# Substitutions in a minibinder for inorganic pyrophosphatase

The starting design is a helical minibinder of 71 residues, set against inorganic pyrophosphatase.

Target sequence: MRNLYDYPIGEKSPDEFNVIIEVPTGSNNKYEYNAEKDIFELDRVLFSSVHYPGCYGFIPQTLGGDGDPLDAVVLTGEPLITGSVLSVRPIGYLKMTDDKGQDEKILAVPVNDPRFNERHNLSDIRKHVLLEIEHFFRIYKDLEKKFVDIDKWYDAQDTKKLVLEAHSNFKK

Starting binder: GDDDDDFYEELENPNNPLVVALRAEGFPERNMVPGAFYLSRYLDDLGYDYEDMSPAELRAAAARFIRLLRQ

The two are predicted to dock like this:
Amino acid sequence: MRNLYDYPIGEKSPDEFNVIIEVPTGSNNKYEYNAEKDIFELDRVLFSSVHYPGCYGFIPQTLGGDGDPLDAVVLTGEPLITGSVLSVRPIGYLKMTDDKGQDEKILAVPVNDPRFNERHNLSDIRKHVLLEIEHFFRIYKDLEKKFVDIDKWYDAQDTKKLVLEAHSNFKK
Amino acid sequence: GDDDDDFYEELENPNNPLVVALRAEGFPERNMVPGAFYLSRYLDDLGYDYEDMSPAELRAAAARFIRLLRQ
């Protein structure tokens, strides 16, 4: 059966790769792809002050440690609608450990948006943007009543290795 | 800018009034900084400046925030 998990990762992976957007930046609505039904569902509505710090989605043709695709936060100028696909360049990833093991949140920017042409590494991202992403996932895990331990941000090179490994694991 | 970074750093101060209010209401210590961040945003959305609020007002606001956050 074909669904969006099988969408092409992109021929320039891991230097550039596709993200399928689930949640527009600034949304309080957590939209989530249901691969069995091949639809996007509203999973929950977050409290009004808790909104997504970027467009949120997944990298197709990747297999993370939890058996789902890798997750990505994509910084954009305007919200991208649910189900949009775009090519991104990795900046870094936030590594966390929860009760199910390792969890990685990739930070990326659009390849084709000139507002982000000078964004290539963590040092190109303002500190408060990185902190807001950390705060968001800490609060979100608290809503799930789960323990989370944030390790740190890893750079763009580390992120490319992560994506390459997860894509290889999907192909197995 | 610099003003944004100063705000985020101020939330790490254990004596920040937002942090004090959340602690008094039993918010988890490991999530105190992100909790204070979103409490501040909640108050801003309501038109309040937390620096103008009394400790009692902030504690009541923190209690409401925690209940609403976890609904």
């Amino acid at each position: 059966m074909r669904n969006l998990y099988d969408y092409p990762i992109g021929e320039k992976s891991p230097d550039e790769f596709n993200v399928i957007i689930e949640v527009p930046t600034g949304s309080n609505n957590k939209y989530e792809y249901n691969a069995e039904k091949d639809i996007f569902e509203l999973d929950r509505v977050l409290f009004s002050s808790v909104h997504y710090p970027g467009c949120y989605g997944f990298i197709p043709q990747t297999l993370g440690g939890d058996g789902d695709p890798l997750d990505a936060v994509v910084l954009t100028g305007e919200p991208l609608i649910t189900g949009s696909v775009l090519s991104v360049r990795p900046i870094g990833y936030l590594k966390m450990t929860d009760d199910k093991g390792q969890d990685e949140k990739i930070l990326a920017v659009p390849v084709n948006d000139p507002r982000f042409n000078e964004r290539h590494n963590l040092s190109d991202i303002r500190k408060h943007v990185l902190l807001e992403i950390e705060h968001f996932f800490r609060i979100y895990k608290d809503l799930e009543k789960k323990f989370v331990d944030i390790d740190k941000w890893y750079d763009a090179q580390d992120t490319k290795k992560l994506v390459l490994e997860a894509h290889s694991n999907f192909k197995k | 800018g610099d003003d944004d970074d100063d705000f985020y750093e101020e939330l790490e101060n254990p004596n920040n009034p937002l942090v004090v209010a959340l602690r008094a209401e039993g918010f988890p210590e490991r999530n105190m900084v992100p909790g204070a961040f979103y409490l501040s945003r909640y108050l801003d959305d309501l038109g309040y400046d937390y620096e103008d609020m009394s400790p009692a007002e902030l504690r009541a606001a923190a209690a409401r925030f925690i209940r609403l956050l976890r609904q």

The binder's helix 3 lies along the target's helical residues E132, H135 and I139 and reaches its loop at S49 to H51. Helix 1 sits by target H128, while helix 4 covers target F47 and L143.

All structures and binding effects here are predictions, not measurements, and may be mistaken. Each step alters the incumbent, the best binder so far, and is compared with it.

## Step 1: G to N at position 35

With G to N at position 35, affinity will probably decrease. This helix 3 glycine only grazes target I139, and the variant cannot be placed reliably. There may be little room for a side chain here.

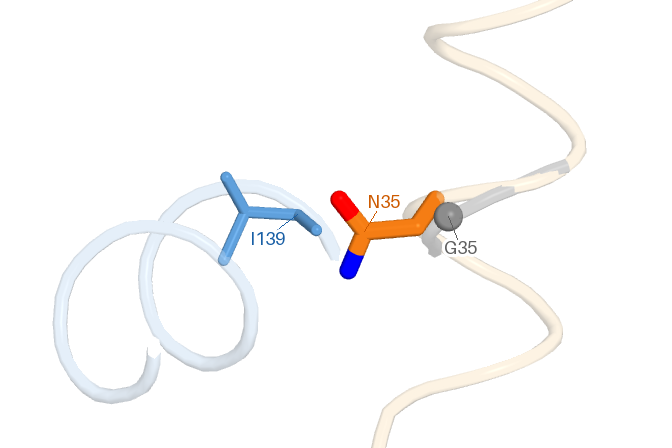
G to N at position 35, overlaid on the incumbent's pose near I139, with the old residue gray, the new orange and target residues blue. Throughout, dashed lines are the polar contacts of just the one model drawn; the text counts only contacts that most of the models share.

## Step 2: Y to R at position 8

Introduced into the binder, Y to R at position 8 severely compromises predicted affinity. The helix 1 tyrosine rests against target H128, L131 and H135, whereas arginine yields no dependable pose. Charge probably suits this partly nonpolar patch poorly.

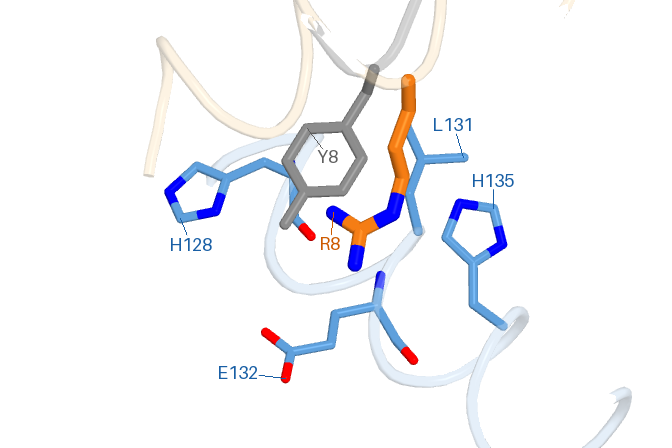
Y to R at position 8, overlaid on the incumbent's pose by target H128, L131, E132 and H135.

## Step 3: E to Q at position 9, N to Y at position 31

Put simply, E to Q at position 9 with N to Y at position 31 should make the binder stick far less tightly. Glutamine cannot keep E9's salt bridge to target K127, and bulky tyrosine replaces a loop asparagine that touches target R138 and hydrogen-bonds to D142. The pose becomes uncertain, and either change could be responsible.

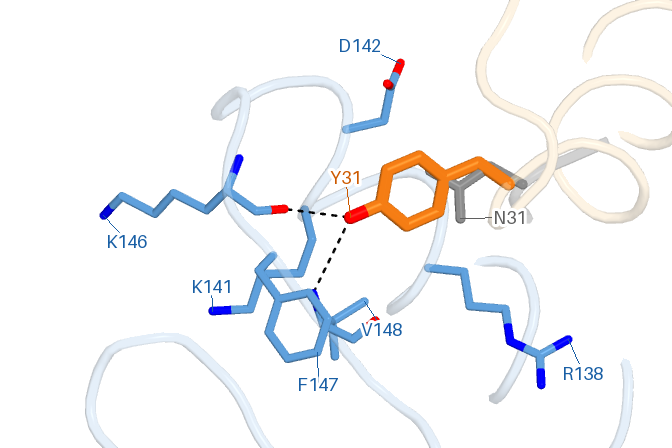
N to Y at position 31, near target R138, D142 and F147.

## Step 4: E to S at position 9, R to K at position 30

For E to S at position 9 with R to K at position 30, predicted binding is lower. Serine gives up the charge pairing with target K127, while lysine lacks the flat guanidinium of the loop arginine that leans on target F147. No trustworthy pose emerges, and the effects cannot be separated.

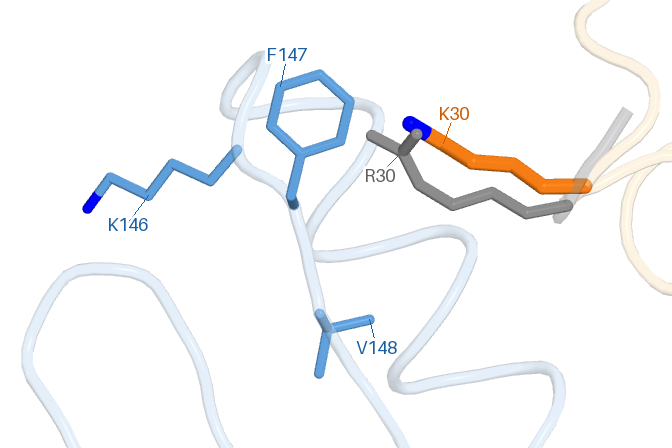
R to K at position 30, near target K146, F147 and V148.

## Step 5: V to T at position 33

With V to T at position 33, the modelled complex seems about as tightly bound. Similar in shape, both helix 3 residues touch target H135, and binder D5 gains contacts with target K127 and H128. The incumbent stays.

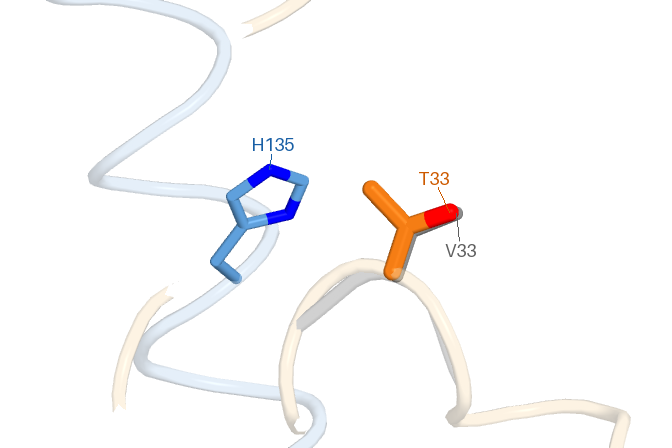
V to T at position 33, beside target H135.

## Step 6: F to I at position 27

The predicted engagement of the F to I variant at position 27 fades. The loop phenylalanine leans on target I139, and isoleucine leaves the pose in doubt, perhaps because it is shorter and branched.

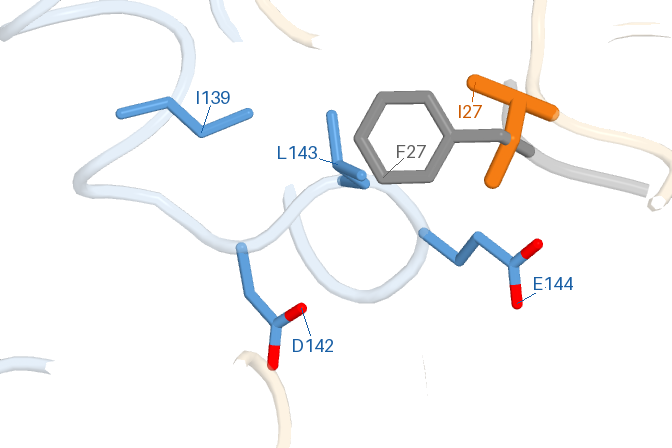
F to I at position 27, near target I139, D142 and L143.

## Step 7: Y to M at position 8

In the event of Y to M at position 8, affinity will probably increase. Methionine keeps tyrosine's contacts with target H128, L131 and H135 and adds E132. Flexible like arginine but uncharged, it may mould better to this patch. Binder D5 also hydrogen-bonds to the target's H128 backbone, and binder R30 pairs with D142. This becomes the incumbent.

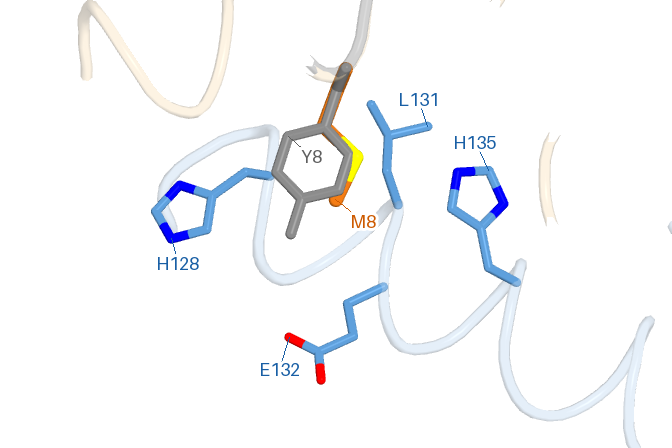
Y to M at position 8, among target H128, L131, E132 and H135.

## Step 8: G to F at position 35, R to A at position 41

Together, G to F at position 35 and R to A at position 41 greatly compromise computed affinity. On helix 3, R41 hydrogen-bonds to target H51 and the S49 backbone and forms a salt bridge with E132. Alanine can do none of this, and phenylalanine may crowd the space near target I139. Either could explain why no reliable pose remains.

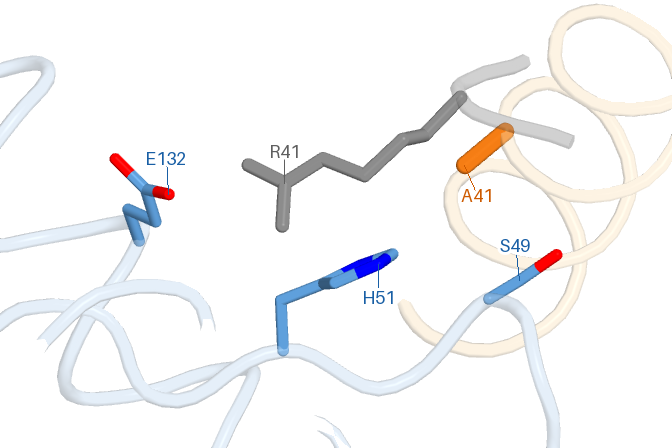
R to A at position 41, by target S49, H51 and E132.

## Step 9: D to P at position 4

D to P at position 4 is expected to make the binder stick much more tightly. Both residues touch target H128, but binder D3 now forms a salt bridge with target R126, and D5 settles against H128. Proline often suits the start of a helix and may steady these acidic neighbours. The variant takes over as incumbent.

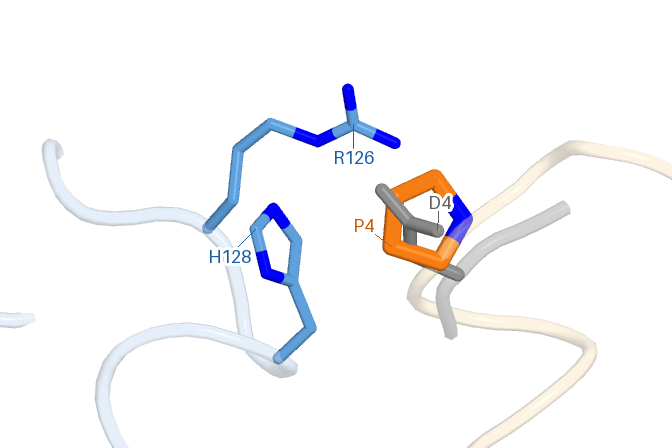
D to P at position 4, by target R126 and H128.

## Step 10: P to Q at position 34

For P to Q at position 34, predicted binding is far lower. This helix 3 proline nestles among target H135, R138 and I139, while the glutamine variant finds no convincing placement. A compact, rigid ring probably fits better than a long polar chain.

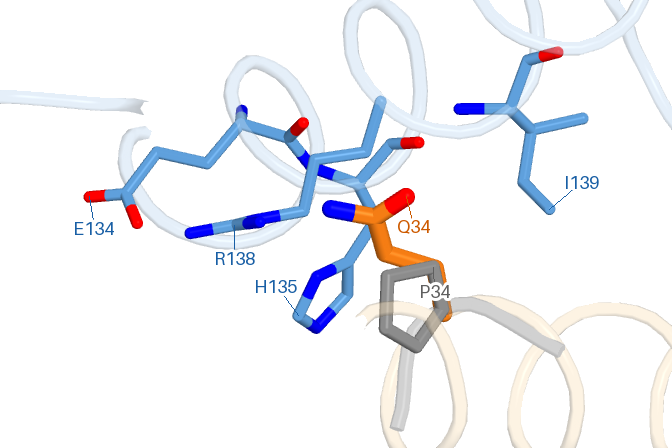
P to Q at position 34, overlaid on the incumbent's pose by target H135, R138 and I139.

## Step 11: V to A at position 33, S to N at position 40

With V to A at position 33 and S to N at position 40, the modelled complex seems more tightly bound. Alanine only brushes target H135, and neither residue at position 40, also on helix 3, makes lasting target contact. The contacts do not explain the gain, and both substitutions enter the incumbent.

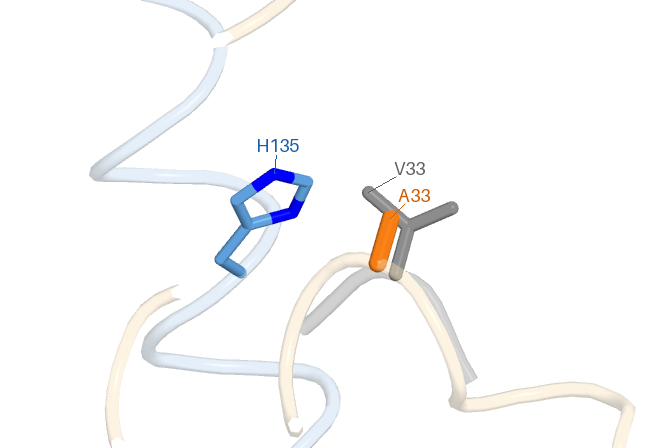
V to A at position 33, beside target H135.

## Step 12: P to F at position 4

With P to F at position 4, engagement with the target likely fades sharply. Phenylalanine still touches target H128, but binder D3 and D5 lose their salt bridges to R126, and M8 leaves H135. This suggests that proline's value lies in positioning helix 1.

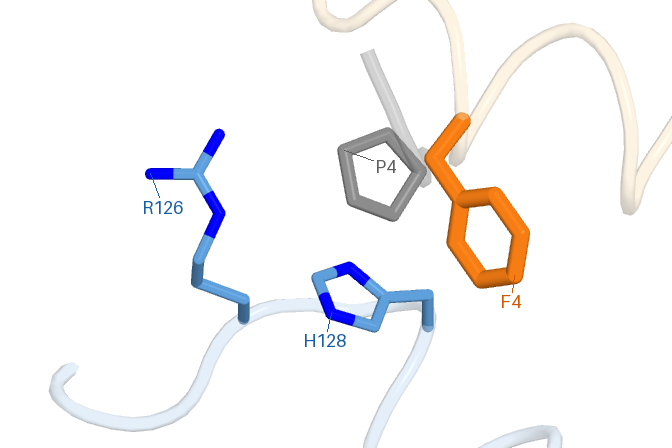
P to F at position 4, by target R126 and H128.

## Step 13: F to R at position 37

Given F to R at position 37, affinity will probably fall steeply. The helix 3 ring lies against target E132 and H135. Arginine could in principle pair with E132, yet no credible pose results, so the site seems to prefer a nonpolar face.

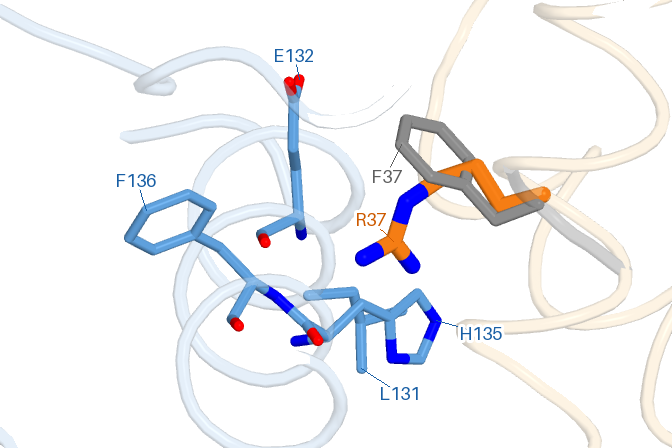
F to R at position 37, overlaid on the incumbent's pose by target E132, H135 and F136.

## Step 14: L to A at position 69

Introduced into helix 4, L to A at position 69 badly compromises predicted affinity. Alanine still touches target F47 and L143 but presumably buries much less of them. Binder R41 loses its hydrogen bond to the target's S49 backbone, although D5 gains one to H128.

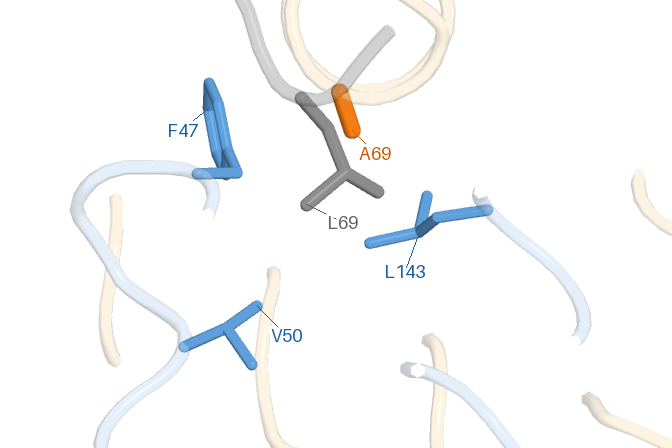
L to A at position 69, by target F47, V50 and L143.

## Step 15: L to K at position 68

Put simply, L to K at position 68 should make the binder stick less tightly. Lysine keeps this helix 4 contact with target F47, but its charge may unsettle the fit. Binder Y38 and R41 lose hydrogen bonds to target S49, and N31 its bond to D142, while D5 gains one to H128.

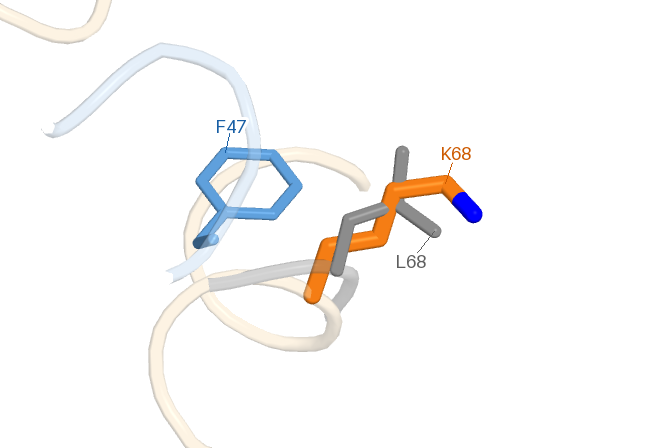
L to K at position 68, beside target F47.

## Step 16: R to V at position 41, D to V at position 45

For R to V at position 41 with D to V at position 45, computed binding is much lower. V41 merely touches target S49, without arginine's hydrogen bonds or E132 salt bridge. Further along helix 3, V45 loses aspartate's faint contact with S49, and binder R30 releases target D142. Losing arginine is the likelier cause, though it is never tested alone.

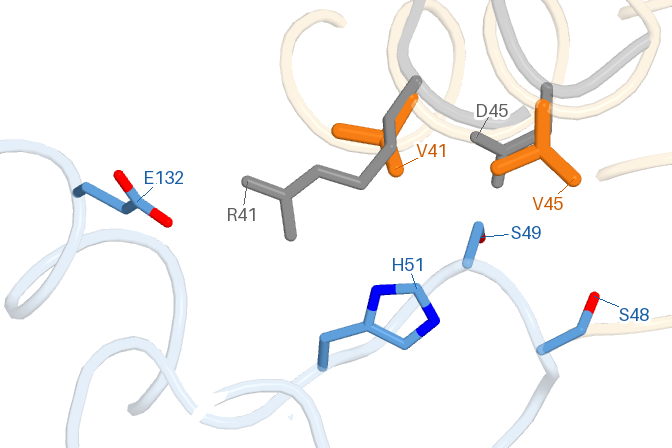
R to V at position 41 and D to V at position 45, near target S49, H51 and E132.

## Step 17: D to F at position 44, R to Y at position 70

With D to F at position 44 and R to Y at position 70, the predicted complex seems more tightly bound. Position 44, on helix 3, has no persistent target contact either way. On helix 4, R70 by now only skims target D142 and L143, whereas tyrosine lies against both and hydrogen-bonds to D142, as binder N31 ceases to. Tyrosine plausibly helps, but the pair is tested, and kept, together.

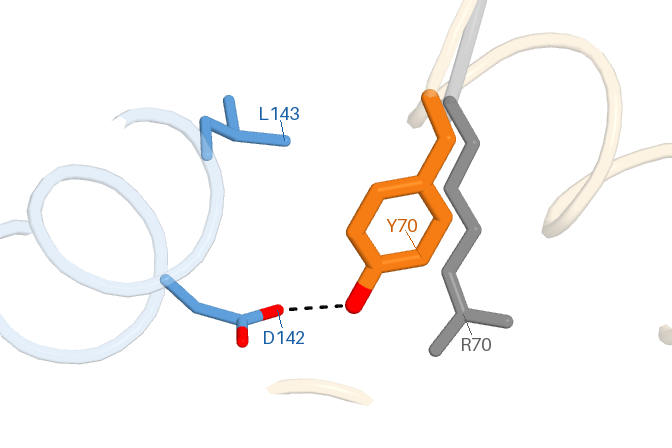
R to Y at position 70, by target D142 and L143.

## What the target wants

The best design carries P4, M8, A33, N40, F44 and Y70. It has a confidently modelled interface and is predicted to bind far better than the start.

Final binder: GDDPDDFMEELENPNNPLVVALRAEGFPERNMAPGAFYLNRYLFDLGYDYEDMSPAELRAAAARFIRLLYQ

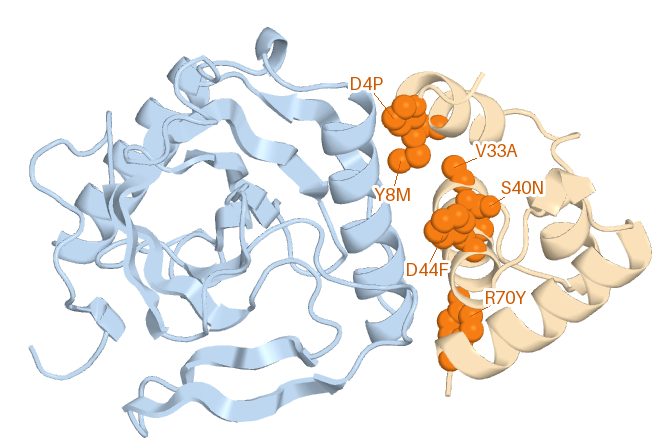
The final complex, with the target pale blue, the binder pale orange and changed side chains as orange spheres.

The predictions favor a largely nonpolar centre, with binder M8, P34, F37 and Y38 around target H135. Target F47 is covered by binder Y42, F65, L68 and L69, and both leucines outperform the replacements tried.

Around that centre, they favor R41 reaching target S49, H51 and E132, proline at position 4 with acidic neighbours facing target R126, and R30 and Y70 meeting target D142. Position 33 tolerates several small side chains.

They disfavor positive charge at binder positions 8, 37 and 68, glutamine at 34, phenylalanine at 4, isoleucine at 27 and alanine at 69. Enlarging G35 or removing R41 also looks unpromising, though much of that evidence comes from paired substitutions.